# An Antibody at the Active-Site Loop of a Sulfurtransferase-Like Domain

The most distinctive residue of this site is a cysteine at the head of a short loop, followed by glutamine, methionine, glycine and two arginines. In the rhodanese family, to which such domains belong, a cysteine in this loop typically carries the sulfur. The target is thiosulfate sulfurtransferase like domain containing 1, from Leporidae, and the binder is an antibody Fv. Every structure and every outcome described here was computed; nothing was measured.

Target sequence: MAGGARAPSSAPTVSLPELRSLLAAGRARLFDVRSREEAAAGTIPGALNIPVSELESALQMEPAAFQARYSAQKPTLEEENLVFFCQMGRRGSQAAQLARKLGYTGARNYAGAYREWLEQQG

Starting design: VH: QVQLQESGPGLVKPSETLSLTCAVSGHTINSGDHWGWIRQPPGRGLEWIGSIYNLRITSTNPSLKSRATISVDTSKNQFSLKLNSVTAADTAVYYCARINRAYLYLDYWGQGTLVTVSS VL: DIQLTQSPSFLSASVGDRVTIICRASQGIDYDIAWYQQKPGKAPKLLIYAVDKLQSGVPSRFSGSGSGTEFTLTISSLQPEDFATYYCQQHEDLRITFGQGTKVEIK

Modelled complex:
């Protein structure tokens, strides 16, 4: 079930069951693209916060600069499960589209977003 | 079920600090909770004052940002509002509320308490 | 900041009428509009959240719709207990804004 009704995107999506499976297997990197204030108020465990407003710059940095700024390894273009999410789905869709435009063909939107994660308790 | 009750002085002098406490019952305040303060001047609409998220991150109405402080006392199961340097314009019914963590609506409201700012 | 403007500010209607209240946002909203009913001397009561989801215990004559910058609350057949003031609310980026309110009175 693509989450198309409220915040559809041209970017591929991932459902909550698939996301849980990928995270349990260690096969996904999860990006919270909400503001720093929103992410500080709570996020999905293991997510790296990169606000959508700075995502393009972040993905264009040299890997060492990315590591210095975000304390995490910059994703490579070949990574398959780069999952972006926000509170309700709109910014996550935007982020996934942007990442794919930059060559990250493994980028997907968790369209259920943080609201679904919280409602379903992860 | 979950119940919220505002308390504090009903009369505050100009230039002083308005202090209100919201007692929460039927629920134990925890790090997943979001709490807010809203006010309504007599005969006027609702105005958000500020919120605290996950017991640590606060956001306040830009028009009140420098004057409003929100805090939580988990040992008393309460959260509080302080509004500094009040004027007659701060006369209002003050509500505390719980913010739903997933959809961010205000699902439980206190009954409201009128605070009058007057000499 | 996102501003919400409701129309009309005041509405006179009869029992049984279909009532529509509009909430317009100054910029696009990520599906987090809620609607509240407030009766004199009482705290607001949640009716609709996430644009179109009906809160438990709220009569089915209430419905919400909209997207982008324009959202509506509809009461399909107004009842005596529905005479109240209605507010829309958004909560984007940890900031809450309410519309100015729409008072619905008996004709």
């Amino acid at each position: 079930m693509a989450g198309g009704a409220r915040a559809p995107s041209s970017a591929p999506t991932v459902s909550l069951p698939e996301l849980r499976s990928l995270l349990a297997a260690g096969r996904a990197r999860l990006f919270d693209v909400r503001s720093r204030e929103e992410a500080a108020a709570g996020t999905i465990p293991g997510a790296l916060n990169i606000p959508v407003s700075e995502l393009e710059s972040a993905l264009q940095m040299e890997p060492a600069a990315f590591q210095a700024r975000y304390s995490a390894q910059k994703p490579t273009l070949e990574e398959e499960n780069l999952v972006f999410f926000c509170q309700m789905g709109r910014r996550g869709s935007q982020a996934a589209q942007l990442a794919r435009k930059l060559g990250y063909t493994g980028a997907r939107n968790y369209a259920g977003a943080y609201r679904e994660w919280l409602e379903q308790q992860g | 079920q979950v119940q919220l009750q505002e308390s504090g002085p009903g009369l505050v002098k100009p230039s002083e600090t308005l202090s209100l406490t919201c007692a929460v019952s039927g629920h134990t305040i925890n790090s997943g909770d979001h709490w807010g303060w809203i006010r309504q001047p007599p005969g006027r609409g609702l105005e958000w004052i500020g919120s605290i998220y996950n017991l640590r991150i606060t956001s306040t109405n830009p028009s009140l940002k420098s004057r409003a402080t929100i805090s939580v006392d988990t040992s008393k199961n309460q959260f509080s509002l302080k509004l500094n340097s009040v004027t007659a314009a701060d006369t209002a019914v003050y509500y505390c509320a719980r913010i739903n963590r997933a959809y961010l609506y205000l699902d439980y409201w206190g009954q409201g308490t009128l605070v009058t700012v007057s000499s | 900041d996102i501003q919400l403007t409701q129309s009309p500010s005041f509405l006179s209607a009869s029992v049984g009428d279909r009532v529509t209240i509009i909430c317009r946002a100054s910029q696009g909203i990520d599906y987090d509009i809620a609607w509240y009913q407030q009766k004199p001397g009482k705290a607001p009561k949640l009716l609709i959240y996430a644009v179109d989801k009906l809160q438990s215990g709220v009569p089915s004559r209430f419905s919400g719709s909209g997207s982008g910058t324009e959202f509506t609350l509809t009461i399909s057949s107004l009842q005596p207990e529905d005479f109240a003031t209605y507010y829309c609310q958004q909560h984007e980026d940890l900031r809450i804004t309410f519309g100015q309110g729409t008072k619905v009175e008996i004709k």

HC and LC mark the binder's heavy and light chains, numbered sequentially; residues without a chain label belong to the target. The cysteine is C86. Its loop runs on through Q87, M88, G89, R90 and R91, flanked by helices carrying E37, E38, A40 and A41 on one side of the site and R115, L118 and E119 on another. In the starting model, CDR-H2 met A40 and A41, CDR-H3 met Q87 and the R115 helix, and the light chain met R90, S35 and the two glutamates.

## 1. HC L104→F

The first substitution was in CDR-H3, where HC L104 lay against Q87. For binding to the target, L104→F was predicted to be detrimental, by a plain margin, and the starting design was kept. HC F104 still lay against Q87, so the contacts do not explain the loss. Phenylalanine's larger, flat ring may simply have fitted less well than leucine.

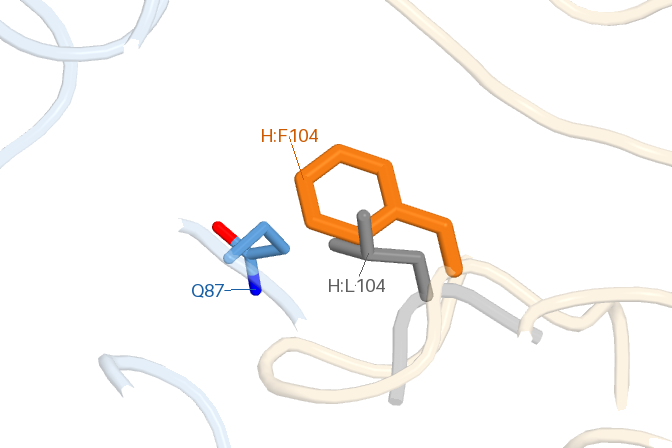
HC L104→F, with the old side chain in gray, the new one in orange and the target's Q87 in blue. These views use one predicted model apiece and draw its polar contacts as dashes; the description keeps to bonds found in a majority of the models.

## 2. HC R56→F with HC A102→E

Two substitutions came together. In CDR-H2, the side chain of HC R56 hydrogen-bonded to the backbone of A40. In CDR-H3, HC A102 made a backbone hydrogen bond to Q87 and nestled against R115 and L118. The double variant's predicted affinity probably sank far below that of the starting design, which was kept. Neither new residue could be placed reliably. Phenylalanine's side chain cannot hydrogen-bond as arginine's did, which may have contributed, but the pair does not show which change did the harm.

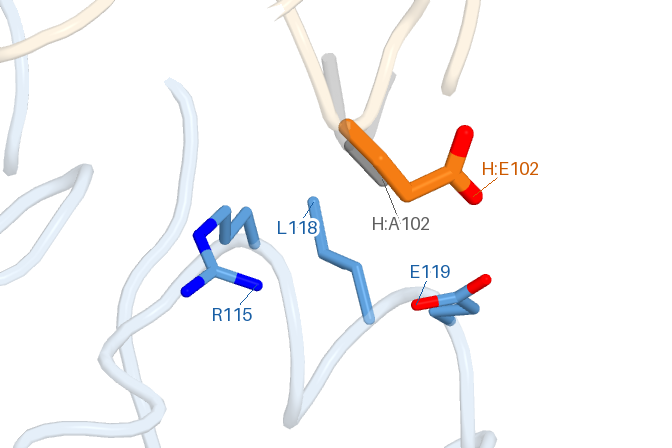
HC A102→E beside the target's R115, L118 and E119.

## 3. LC Y31→G

LC Y31, in CDR-L1, only grazed M88. Scored by computation, the Y31→G variant received a verdict of beneficial, by a plain margin, and became the best design so far. LC G31 still only grazed M88; the changes lay in its neighbors. LC D30 gained a side-chain hydrogen bond to the backbone of M88 but gave up its packing against R90, while LC D93 gained a backbone hydrogen bond to E38. Removing a bulky side chain may have given the loop room to settle.

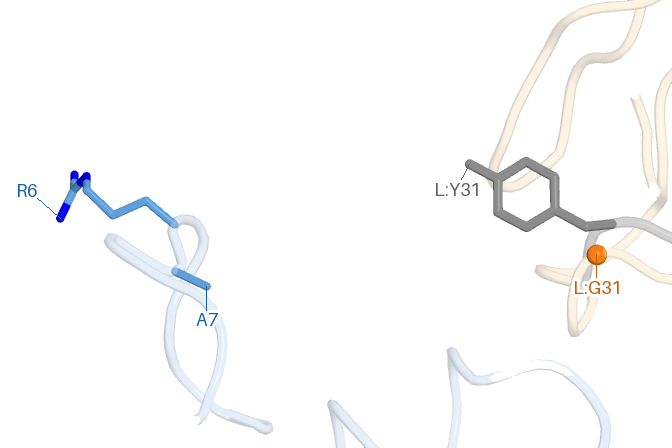
LC Y31→G, with the target's R6 and A7 drawn.

## 4. LC I29→G

Also in CDR-L1, LC I29 made a backbone hydrogen bond to R90. For binding to the target, I29→G was predicted to be strongly detrimental, and the design from step 3 was kept. LC G29 had only a slight contact with R90. Elsewhere, HC Y103 lost its packing against M88, and LC D93 lost its backbone hydrogen bond to E38. Glycine has no greasy side chain, so the loop probably lost support.

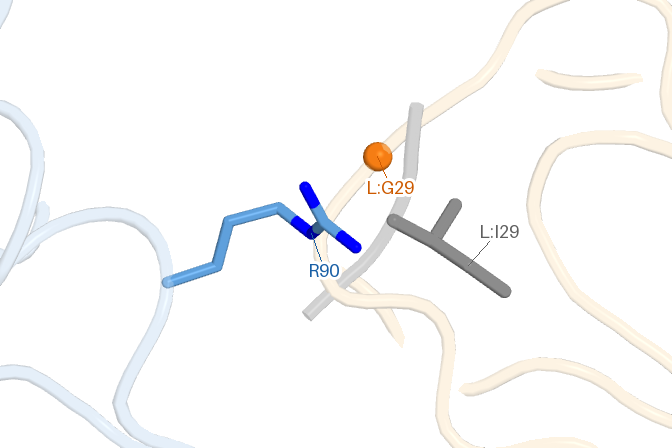
LC I29→G beside the target's R90.

## 5. LC D93→Y

In CDR-L3, LC D93 sat among mixed charges. Its side chain hydrogen-bonded to S35 and formed a salt bridge with R91, its backbone hydrogen-bonded to E38, and its negative charge lay uncomfortably close to that of E38. The D93→Y variant's predicted affinity probably sank below that of the best design so far, plainly but not drastically, and the substitution was dropped. LC Y93 merely lay against S35. Tyrosine is bulky and uncharged, so it could not replace the salt bridge.

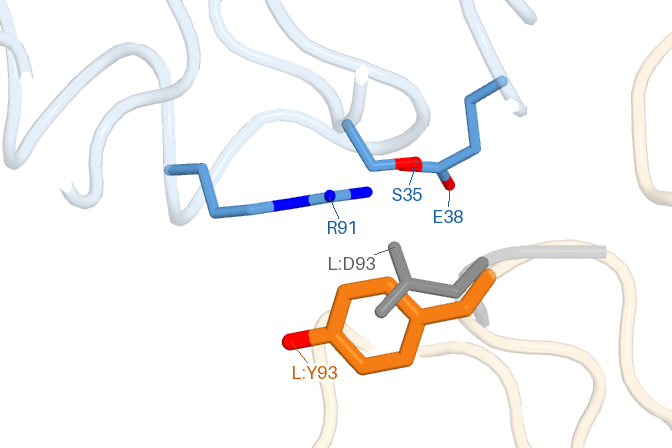
LC D93→Y beside the target's S35, E38 and R91.

## 6. HC R101→I with LC E92→I

HC R101, in CDR-H3, had slight contact with Q87 and L118; LC E92, in CDR-L3, had slight contact with E38 and R91. Scored by computation, the double variant received a verdict of strongly detrimental, and the best design so far stood. HC I101 kept the same light touches, while LC I92 had no lasting contact with the target. Losing a negative charge near R91 may have mattered, but the two substitutions were not separated.

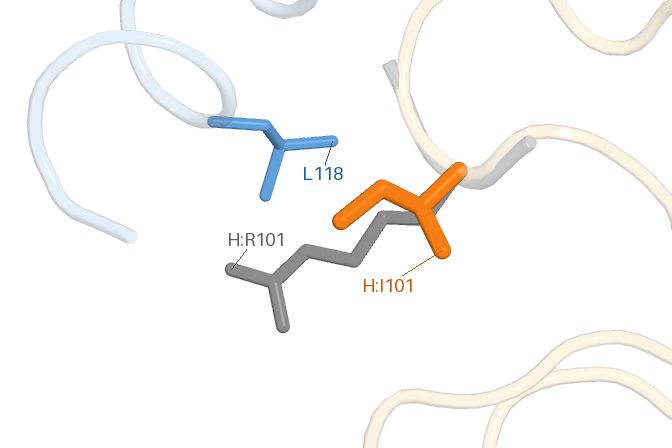
HC R101→I beside the target's L118.

## 7. HC Y103→E

HC Y103, in CDR-H3, packed against M88, R115 and E119 and hydrogen-bonded to E119. For binding to the target, Y103→E was predicted to be strongly detrimental, and it was not carried forward. HC E103 gained a salt bridge with R115 and still packed there, but it lost M88 and brought its negative charge close to that of E119. HC A102 now touched E119 too. The new salt bridge probably did not repay the lost aromatic packing and the repulsion.

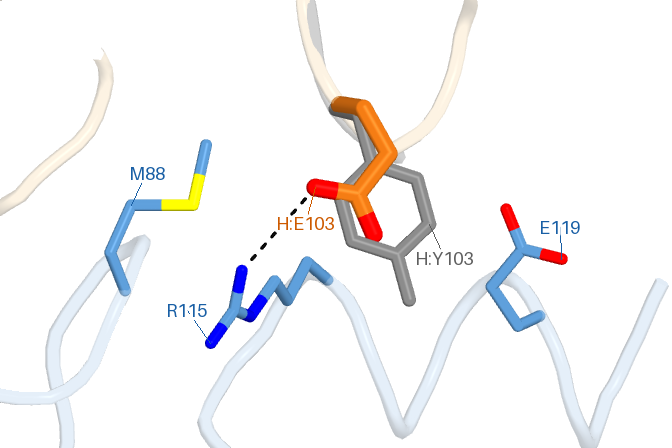
HC Y103→E beside the target's M88, R115 and E119.

## 8. HC N54→L with LC D93→T

In CDR-H2, the side chain of HC N54 hydrogen-bonded to the backbone of A41. LC D93 had the same partners as in step 5: S35, E38 and R91. The double variant's predicted affinity probably sank far below that of the best design so far, which stayed in place. Neither new residue had a dependable position. Leucine cannot make asparagine's side-chain hydrogen bond and threonine cannot carry aspartate's charge, so either loss could have contributed.

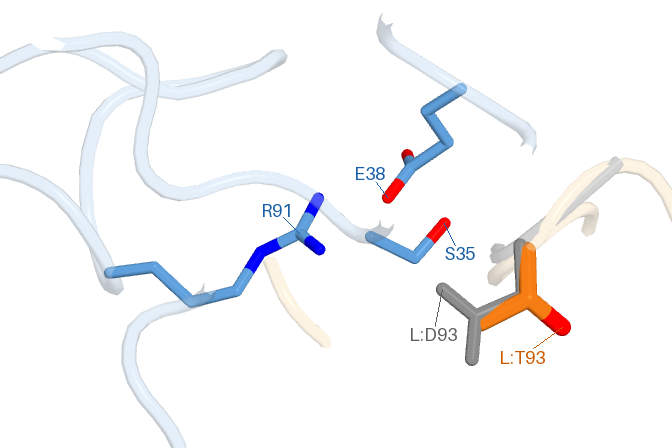
LC D93→T beside the target's S35, E38 and R91.

## 9. HC I57→V

HC I57, in CDR-H2, rested against A40. Scored by computation, the I57→V variant received a verdict of detrimental, by a plain margin, and isoleucine was retained. HC V57 touched both A40 and A41, and LC D30 regained its packing against R90, so the listed contacts do not account for the loss. Valine is slightly smaller, and may have filled the space less well.

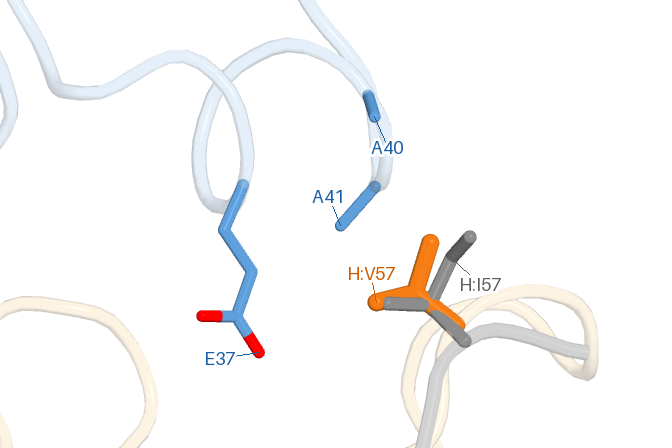
HC I57→V beside the target's E37, A40 and A41.

## 10. LC D32→T

LC D32, in CDR-L1, packed against M88. For binding to the target, D32→T was predicted to be beneficial, by a plain margin, and the variant became the best design so far, with LC G31 retained. LC T32 had only a light touch on M88. LC D30 packed against R90, while LC D93 lost its backbone hydrogen bond to E38. One likely reason is that a charged side chain was no longer held against greasy M88.

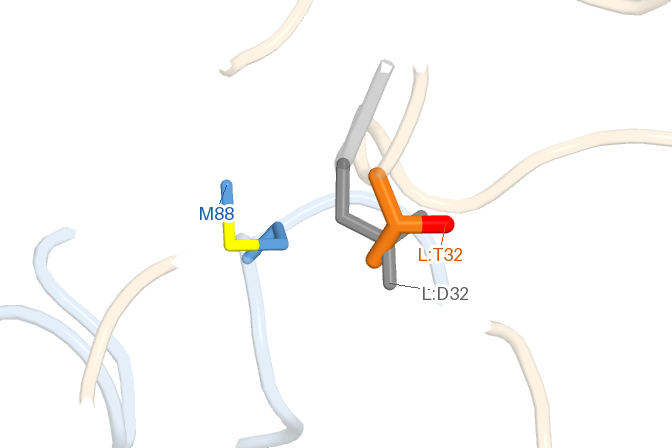
LC D32→T beside the target's M88.

## 11. HC L55→R with LC I96→F

Neither HC L55, in CDR-H2, nor LC I96, in CDR-L3, had lasting contact with the target. The double variant's predicted affinity probably sank far below that of the best design so far, and neither substitution was kept. The new residues had no lasting contact either, so the interface offers no explanation. An effect within the antibody is possible, but the pair cannot locate it.

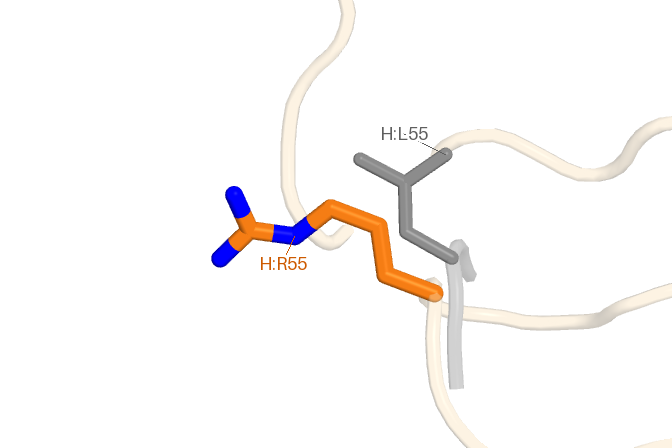
HC L55→R, with no target residue close enough to be drawn.

## 12. HC L55→R

Here the CDR-H2 substitution was made alone, on the same parent as step 11. HC L55 again began without lasting target contact. Scored by computation, the L55→R variant received a verdict of inconsequential, and the parent was kept. HC R55 also made no lasting contact, although LC I29 lost its backbone hydrogen bond to R90. The heavy loss in step 11 therefore probably depended on LC I96→F, alone or in combination; phenylalanine's extra bulk may have disturbed the loop.

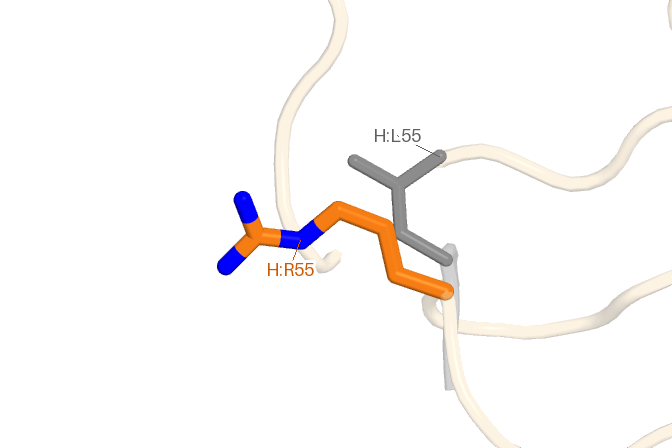
HC L55→R made alone, with no target residue close enough to be drawn.

## 13. LC I29→V

LC I29 returned to test, still with its backbone hydrogen bond to R90. For binding to the target, I29→V was predicted to be neutral, and isoleucine stayed. LC V29 kept that hydrogen bond, and LC D93 regained its own to E38. Valine, like isoleucine, is branched and greasy, which probably explains why it was tolerated where glycine was not.

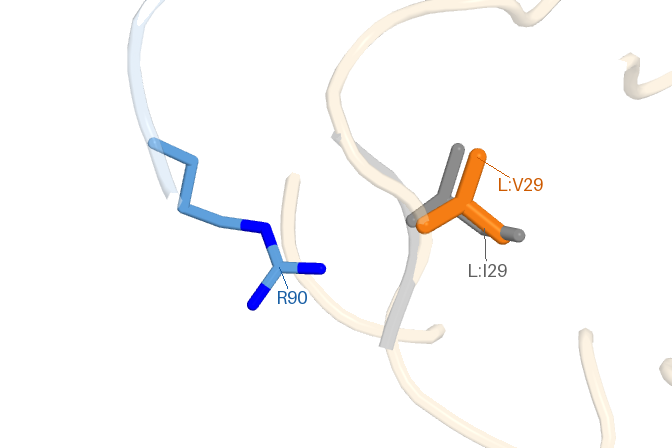
LC I29→V beside the target's R90.

## 14. LC I29→Y

The same CDR-L1 residue, with the same bond to R90, was then replaced by a large aromatic one. The I29→Y variant's predicted affinity probably sank far below that of the best design so far, which was kept. LC Y29 had only slight contact with R90, and HC L104 lost its packing against Q87. The lost hydrogen bond alone is a poor explanation, since step 12 lost it at little cost. Tyrosine's size is the likelier problem.

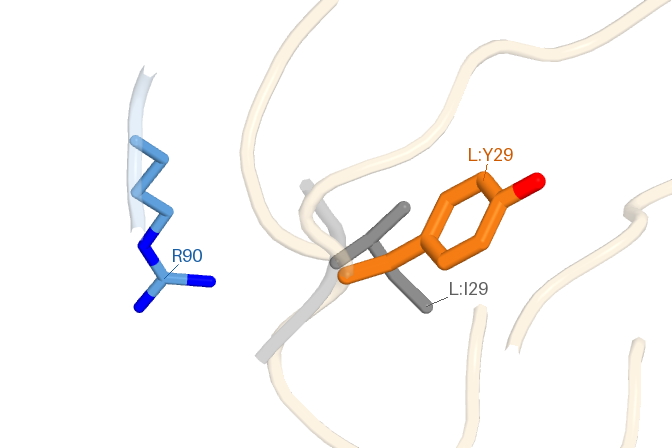
LC I29→Y beside the target's R90.

## 15. HC G32→R with LC D93→N

HC G32, in CDR-H1, had no lasting target contact. LC D93 now had only its unfavorable closeness to E38's like charge. Scored by computation, the double variant received a verdict of beneficial, by a plain margin, and became the best design so far. HC R32 still made no lasting contact, while LC N93 made a backbone hydrogen bond to E38. LC D30 gained a side-chain hydrogen bond to the backbone of Q87, and LC E92 packed against R91, though LC I29 lost its bond to R90. Asparagine is close to aspartate in size but uncharged, so relief of repulsion is plausible; the share due to HC R32 is unknown.

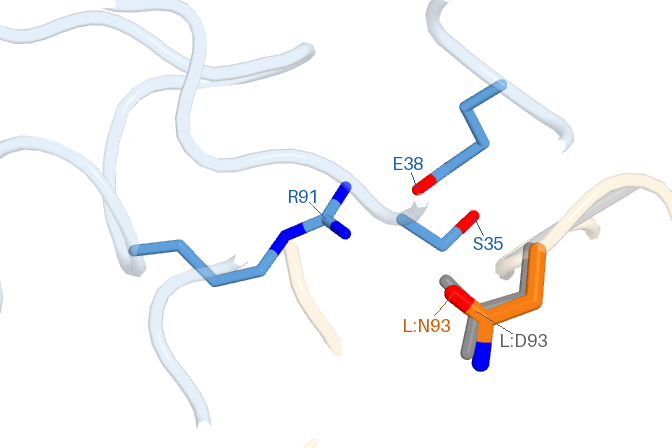
LC D93→N beside the target's S35, E38 and R91.

## The best design overall

The design from step 15 finished best, and was predicted to bind far better than the starting design. It carries HC G32→R and LC Y31→G, D32→T and D93→N.

Final design: VH: QVQLQESGPGLVKPSETLSLTCAVSGHTINSRDHWGWIRQPPGRGLEWIGSIYNLRITSTNPSLKSRATISVDTSKNQFSLKLNSVTAADTAVYYCARINRAYLYLDYWGQGTLVTVSS VL: DIQLTQSPSFLSASVGDRVTIICRASQGIDGTIAWYQQKPGKAPKLLIYAVDKLQSGVPSRFSGSGSGTEFTLTISSLQPEDFATYYCQQHENLRITFGQGTKVEIK

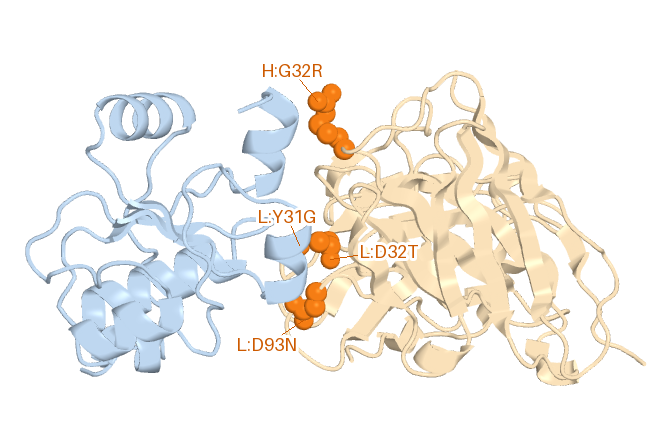
The whole final complex, with the target in pale blue, the binder in pale orange and the side chains that differ from the start as orange spheres.

## What this target wants from a binder

The predictions favor a light chain that reaches the C86 loop with a negative charge and little bulk around it. In the final model, LC D30, never itself varied, hydrogen-bonds to the backbone from Q87 to R90 and forms a salt bridge with R91. Beside it, glycine at LC 31 and threonine at LC 32 were favored over tyrosine and aspartate. LC 29 wants a branched, greasy residue: isoleucine and valine were level, while glycine and tyrosine were far worse.

Near E38, LC 93 seems to suit a compact polar residue. Tyrosine was worse alone; asparagine appeared in a better design, but only alongside HC G32→R, and threonine failed only alongside HC N54→L.

On the heavy chain, the predictions favor tyrosine at HC 103, where it meets M88, R115 and E119; a glutamate there should be avoided. Leucine is preferred to phenylalanine at HC 104, against Q87, and isoleucine to valine at HC 57, against A40. HC N54 and R56 are worth keeping for their side-chain hydrogen bonds to the A41 and A40 backbone, as is the small HC A102 beside R115, though each was changed only in a pair. The same doubt covers HC R101 and LC E92. HC 55 tolerates arginine, while phenylalanine at LC 96 is best avoided, even without target contact.